# A minibinder against restriction endonuclease subunit S

The target was a bacterial restriction endonuclease subunit S, possibly just one domain of it.

Target sequence: MSDNKTCNTKKNQIVKLGDILEVLTDYHSNGSYKTLKENVTLLEQPNFAIMIRTTNFEKNDFRKNLIYINQQAYNFLSKSKVLHQDILINKIANAGAVYFMPRLDKPVSLGMNLFLLRIKKTIISILFFTY

Starting binder: RRYRFVVVESRNLRRAIALAIATAAARIALDGEDSGEPVFEPPSSEWVVIPYEYDEDEGIYRVYLGLGPTPEEALRILRRQIRRYRRRRRRRR

Co-folded model of the target and the binder:
């Protein structure tokens, strides 16, 4: 589309950022440092859920060097459960880097060095995506 | 704090819009992290305007995003920054 006089009015709609986001959160939204330490144990052996980390994206490794949590910890971290196609944002090294969550074979929980963002599906479908 | 302008290019419009929104949200969230408060709720006071164009020569969508505390400021910042971006792009021809 040209950047001249043919702009679609839908493309120029002004909305509040909070009205287009369903989720913007992180690991620490689930509790204090003490509470998290008491309820979340990181496991190197396969278990109920994968804790997704920046290193999984940076090394493109979603199979071999995974960190896991049990079902109790997964449910405890209720504010930061990750879905396919969620957007993850690097907080620390390479801050501001954006990743799209791939589909994995286990439930996924958000690691400590990431923000989790989910855009409302109806907003994208109606306002910005036409086919 | 500072107003945000984002430009994203992609062959996929939905992906470009998502990435533009994510980049803007990341900047707000990182700014909140530095002030000692974790960001865990969508920001409700920032206004966003997200026009796009298709570049036929490159075969890509170009999505622009402007942020501001009012609709007028978001749009003003967006228009100014698009003009600057287009001038830089023309010089690289």
């Amino acid at each position: 589309m040209s950047d001249n006089k043919t702009c679609n009015t839908k493309k120029n709609q002004i909305v509040k950022l909070g009205d287009i986001l369903e989720v913007l959160t992180d690991y620490h939204s689930n509790g204090s440092y003490k509470t998290l330490k008491e309820n979340v144990t990181l496991l190197e052996q396969p278990n109920f859920a994968i804790m997704i980390r920046t290193t999984n994206f940076e090394k493109n490794d979603f199979r071999k060097n995974l960190i896991y949590i049990n079902q109790q910890a997964y449910n405890f971290l209720s504010k930061s459960k990750v879905l396919h196609q969620d957007i993850l944002i690097n907080k620390i090294a390479n801050a501001g880097a954006v990743y799209f969550m791939p589909r994995l074979d286990k439930p996924v929980s958000l690691g400590m060095n990431l923000f989790l963002l989910r855009i409302k599906k109806t907003i994208i479908s109606i306002l910005f995506f036409t086919y | 704090r500072r107003y945000r302008f984002v430009v994203v290019e992609s062959r996929n419009l939905r992906r470009a819009i998502a990435l533009a929104i994510a980049t803007a949200a990341a900047r707000i969230a990182l700014d909140g992290e530095d002030s000692g408060e974790p960001v865990f709720e969508p920001p409700s006071s920032e206004w966003v305007v997200i026009p796009y164009e298709y570049d036929e020569d490159e075969g890509i969508y170009r999505v622009y995003l402007g942020l501001g505390p009012t609709p007028e400021e978001a749009l003003r910042i967006l228009r100014r920054q698009i003009r600057r971006y287009r001038r830089r792009r023309r010089r690289r021809r």

The site combined a hydrophobic face, including target I87, I89, V98, F100 and I119, with a strand running from target I14 to K16. The binder laid helix 1 across the face and hydrogen-bonded strand 2 to that strand's backbone. All structures and effects described here are model predictions, untested by experiment. Each variant was compared with the reference, the best design up to that point.

## The binder's strands

E53L replaced a strand 3 glutamate that had no lasting target contact. The ranking was essentially unchanged. The leucine only grazed target T6 and C7, probably burying little surface, although binder Y52 gained a backbone hydrogen bond to target N8.

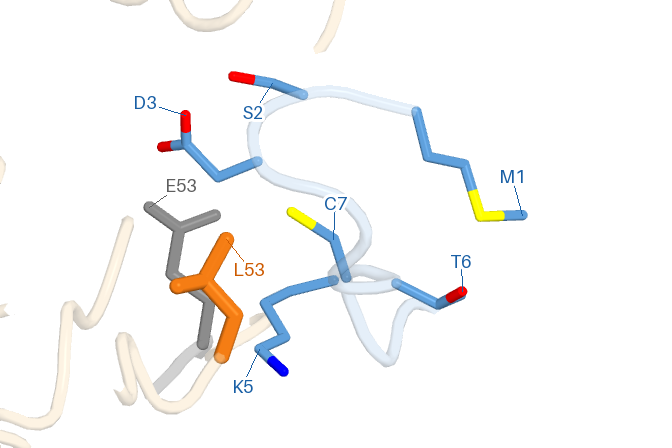
E53L near target T6 and C7, with the old side chain gray, the new one orange and target residues blue. These views use one predicted model apiece and draw its polar contacts as dashes; the description keeps to bonds found in a majority of the models.

W47L+Y54S changed a strand 2 tryptophan lying against target I14, V15 and K16, and a tyrosine brushing target M1 and S2. This was predicted to diminish binding. The leucine retained only target I14, while the serine skimmed target K5 and T6. Losing the broad ring may explain the drop, though neither substitution was tried alone.

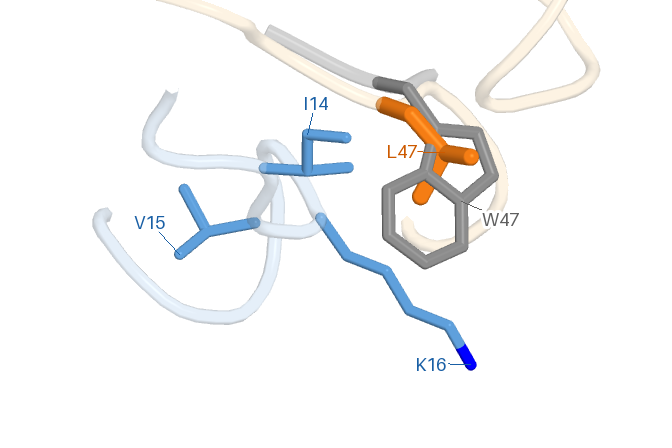
W47L beside target I14, V15 and K16.

## Helix 1 and the hydrophobic face

In A18V+A25V+A29D+E41L, the original alanines touched target F100, L117 (lightly) and F115, respectively, and the helix 2 glutamate grazed target L24. The variant ranked level with the reference. Binder V18 added target I87 and I119, and binder V25 met target L24 and I89, but the aspartate lost target F115 and the pose shifted. Gains and losses may have cancelled.

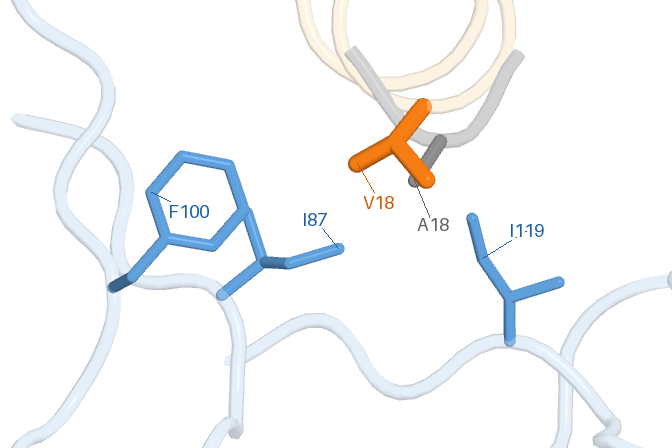
A18V among target I87, F100 and I119.

R15I+A22V+E41Q+Y52F altered an arginine against target F100, an alanine against target I87 and V98, and residues brushing target L24 and F128. The combination ranked far lower. No reliable binding mode emerged, so contacts could not explain the loss, though crowding at binder position 22 was one possibility.

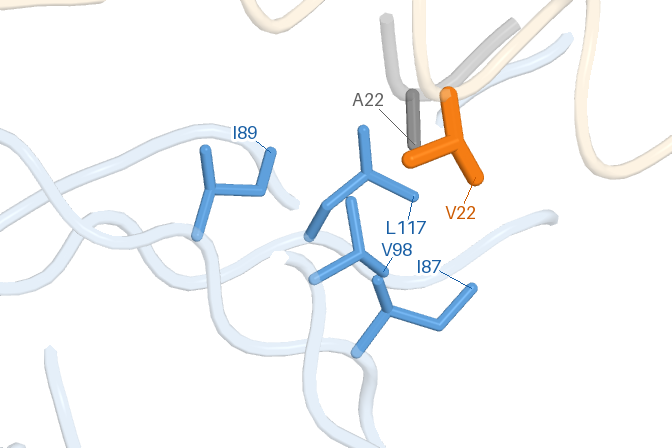
A22V with target I87, I89, V98 and L117.

L19P+I21Y+W47F+E53L replaced the leucine on target V98, the isoleucine on target I20 and I119, the tryptophan along the target strand, and the contact-free glutamate. These changes were computed to be strongly unfavorable. The binder could not be placed with confidence. Proline lacks a backbone NH and may have disrupted helix 1, but its effect was not isolated.

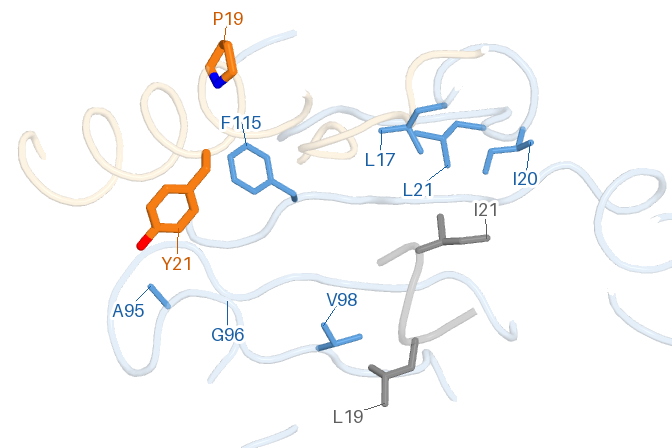
I21Y and L19P laid onto the earlier design's pose, near target I20, L21 and V98.

A18L+A25V enlarged the alanine on target F100 and the one grazing target L117. The pair was predicted to boost binding and became the reference. Binder L18 reached target I87, F100 and I119, binder V25 met target L21 and L24, and binder R14 picked up target F128. Together, the larger nonpolar side chains probably filled space that alanine had left empty.

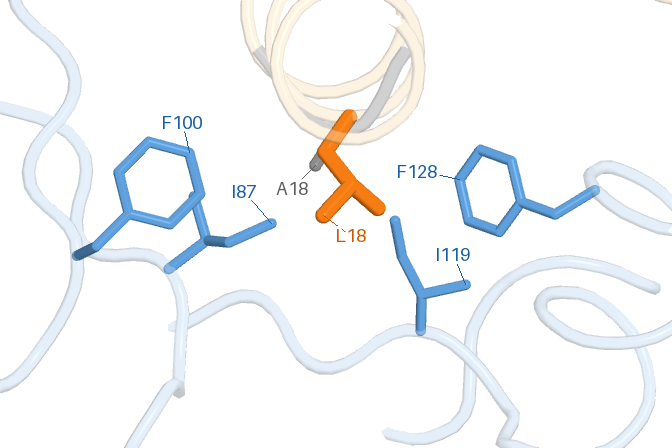
A18L among target I87, F100, I119 and F128.

## The rim of the site

L30A+Y52L changed a helix 1 leucine contacting target K91, A95 and F115, and a tyrosine brushing target C7. Predicted binding hardly moved. The alanine merely grazed target N94, while the new leucine settled against target Y131, perhaps offsetting the lost contacts.

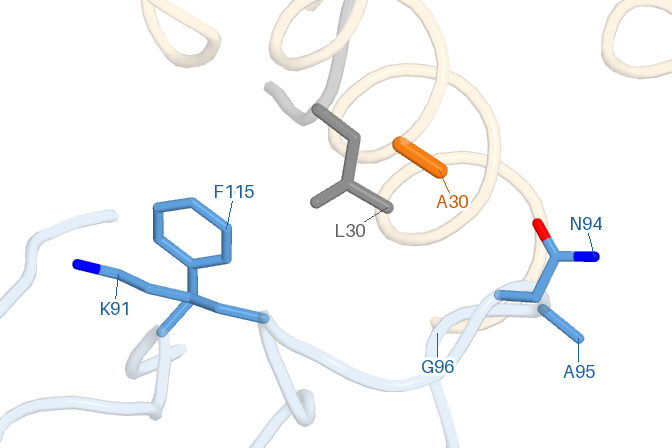
L30A near target K91, N94, A95 and F115.

L19T put a small polar residue in place of the leucine on target V98. Its computed effect was neutral. The threonine made only a glancing contact with target F100, suggesting that the leucine's contact contributed little.

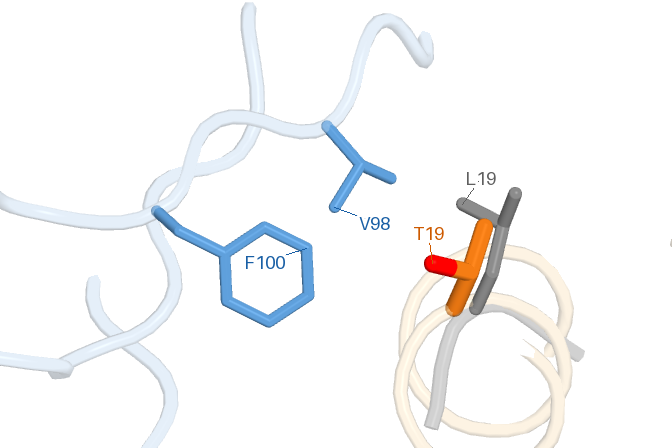
L19T beside target V98 and F100.

R14E reversed the charge of a helix 1 residue resting on target F128. This was expected to help, and the variant became the reference. The glutamate touched both target I124 and F128. With no salt bridge appearing, it may simply have fitted this nonpolar patch better than the longer arginine.

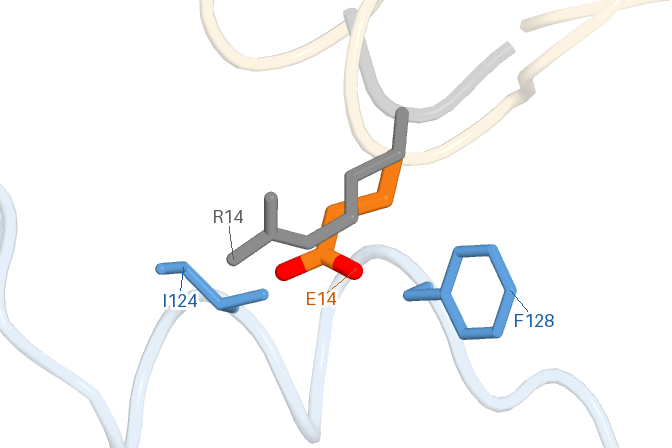
R14E beside target I124 and F128.

V39I lengthened a helix 2 valine with no persistent target contact. The variant ranked alongside the reference. The isoleucine reached target F115, but binder P43 lost target L17, possibly an even trade.

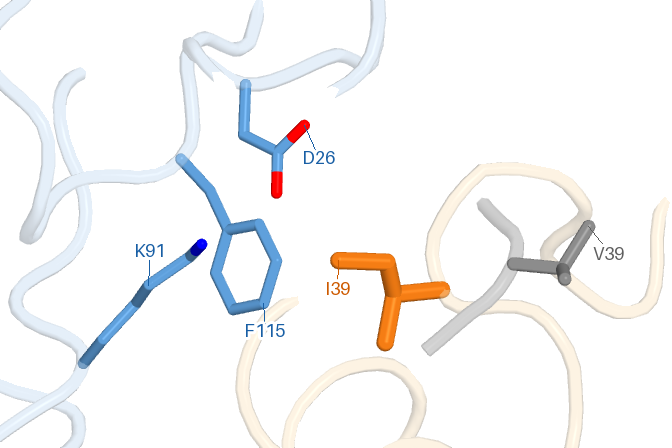
V39I near target D26, K91 and F115.

## Helix 1 and the neighboring helices

L18W+L19V replaced the leucine against target F100, I119 and I124 and the leucine on target V98. The pair was expected to hurt. The tryptophan kept those partners and added target I87, while the valine moved to target F100. Since binder position 19 had tolerated threonine, an oversized tryptophan was the likelier cause, though the contacts did not show it.

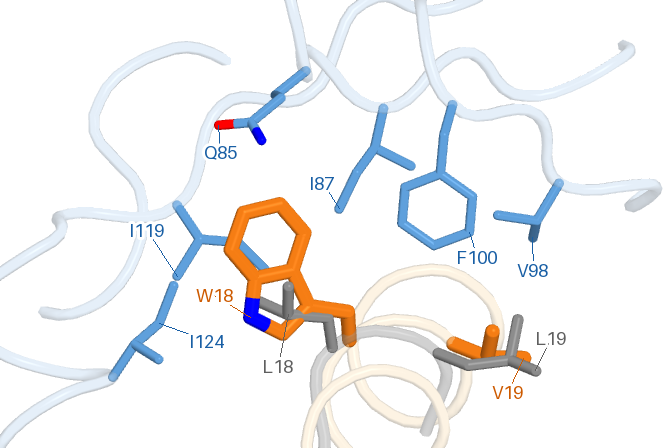
L18W and L19V with target I87, V98, F100, I119 and I124.

E14M+P71L changed the glutamate on target I124 and F128 and a helix 3 proline on target I14. The ranking fell sharply. Both new residues kept those partners, yet binder L18 lost target I124, binder P43 lost target L17 and binder W47 lost target V15. The added bulk may have unsettled the interface, despite a new backbone hydrogen bond to target Q13.

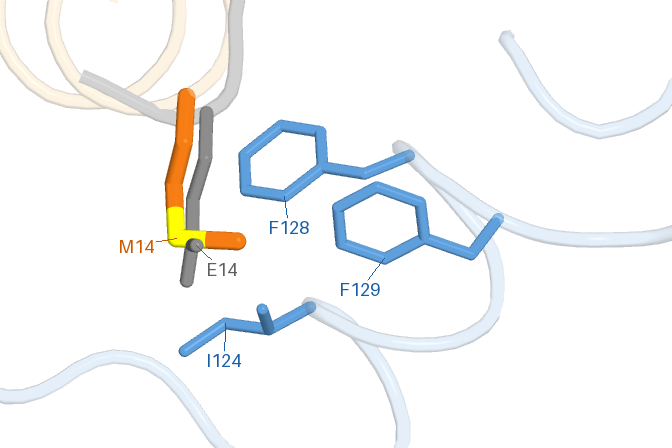
E14M near target I124, F128 and F129.

E14R+A22P+E53D+L75I involved the same glutamate, the alanine on target I87 and V98, a glutamate grazing target T6 and C7, and a helix 3 leucine on target I14. This was predicted to diminish binding greatly. No dependable complex was obtained. Restoring arginine undid an earlier gain, and proline may have distorted helix 1.

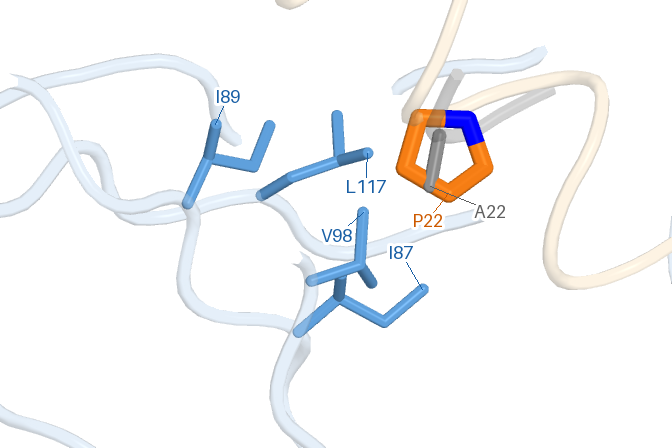
A22P with target I87, I89, V98 and L117.

R15L+A26N replaced the arginine on target F100 and the alanine on target I89. The variant ranked far below the reference. The leucine found no stable partner. The asparagine still met target I89, but binder A22 lost target I87 and binder L30 lost target A95. Losing the arginine's contact, forcing an amide against a nonpolar surface, or both could have been responsible.

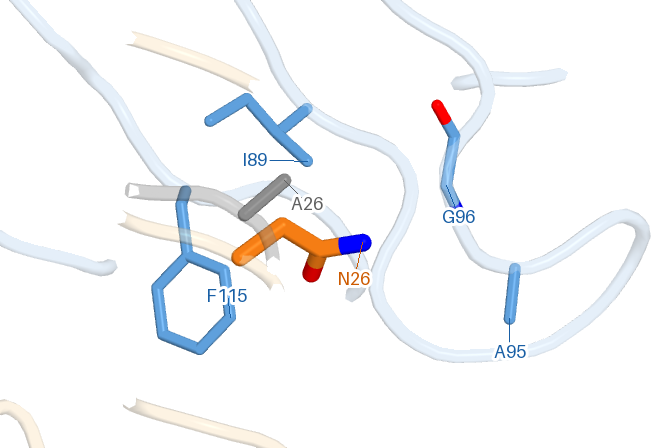
A26N near target I89, A95, G96 and F115.

A22M+E33A changed the alanine on target I87 and V98 and a helix 1 glutamate brushing target K91 and F115. The computed effect was strongly unfavorable. The new alanine had no lasting contact. The methionine added target F100 while binder R15 and L18 both lost it, suggesting that the long side chain displaced its neighbors.

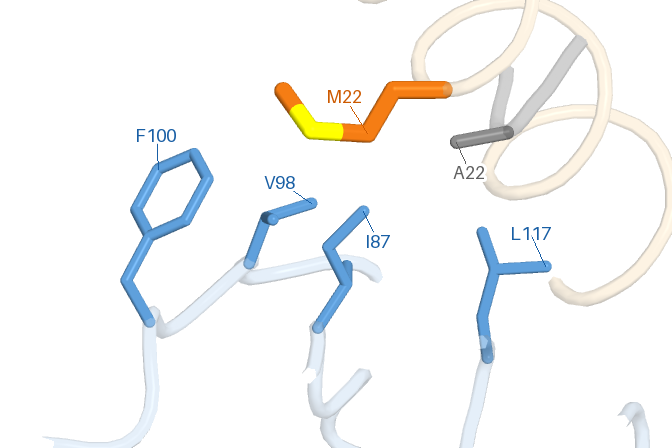
A22M among target I87, V98, F100 and L117.

E14I+T23K+A26G+P43A changed the glutamate on target I124 and F128, a threonine grazing target V98, the alanine on target I89 and the helix 2 proline on target L17. The variant ranked higher and became the reference. The isoleucine kept target I124, and the other new residues made only light contacts. Binder L30 and E33 now lay against target K91, with the glutamate forming a salt bridge. Glycine may have let helix 1 settle closer, but no substitution could be credited individually.

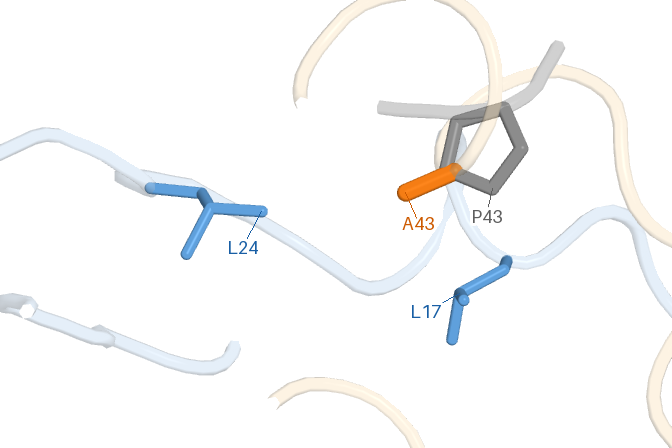
P43A near target L17 and L24.

## What the target wants from a binder

That last variant was the best overall. It carried R14I, A18L, T23K, A25V, A26G and P43A relative to the start, ranked far higher, and had a confidently predicted interface.

Final binder: RRYRFVVVESRNLIRAILLAIAKAVGRIALDGEDSGEPVFEPASSEWVVIPYEYDEDEGIYRVYLGLGPTPEEALRILRRQIRRYRRRRRRRR

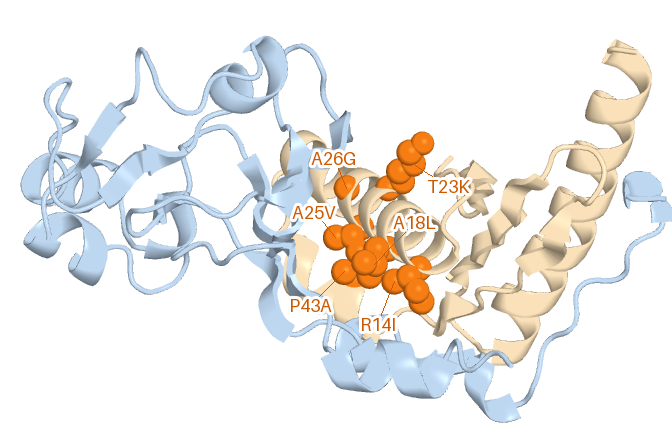
The final complex, with the target pale blue, the binder pale orange and side chains that differ from the start as orange spheres.

The predictions favored medium-sized nonpolar side chains along binder helix 1: L18 against target F100 and I119, I21 against target I20 and I119, and V25 against target L17, L21, L24 and L117. They favored small residues at binder positions 22 and 26, facing target I87, V98 and I89. Binder position 14, beside target I124, did well with glutamate or, in combination, isoleucine.

The best design also retained binder R15 on target F100 and binder E33 paired with target K91. Along the target strand, it kept the broad ring of binder W47 and backbone hydrogen bonds from binder E46 and V48 to target L17 and V15. Binder positions 19, 39 and 53 tolerated some change.

The predictions argued against prolines in helix 1, larger residues at binder positions 22 and 26, tryptophan at 18, and replacing binder R15, W47 or P71. Each warning rested on combined substitutions, so the individual culprits remained uncertain.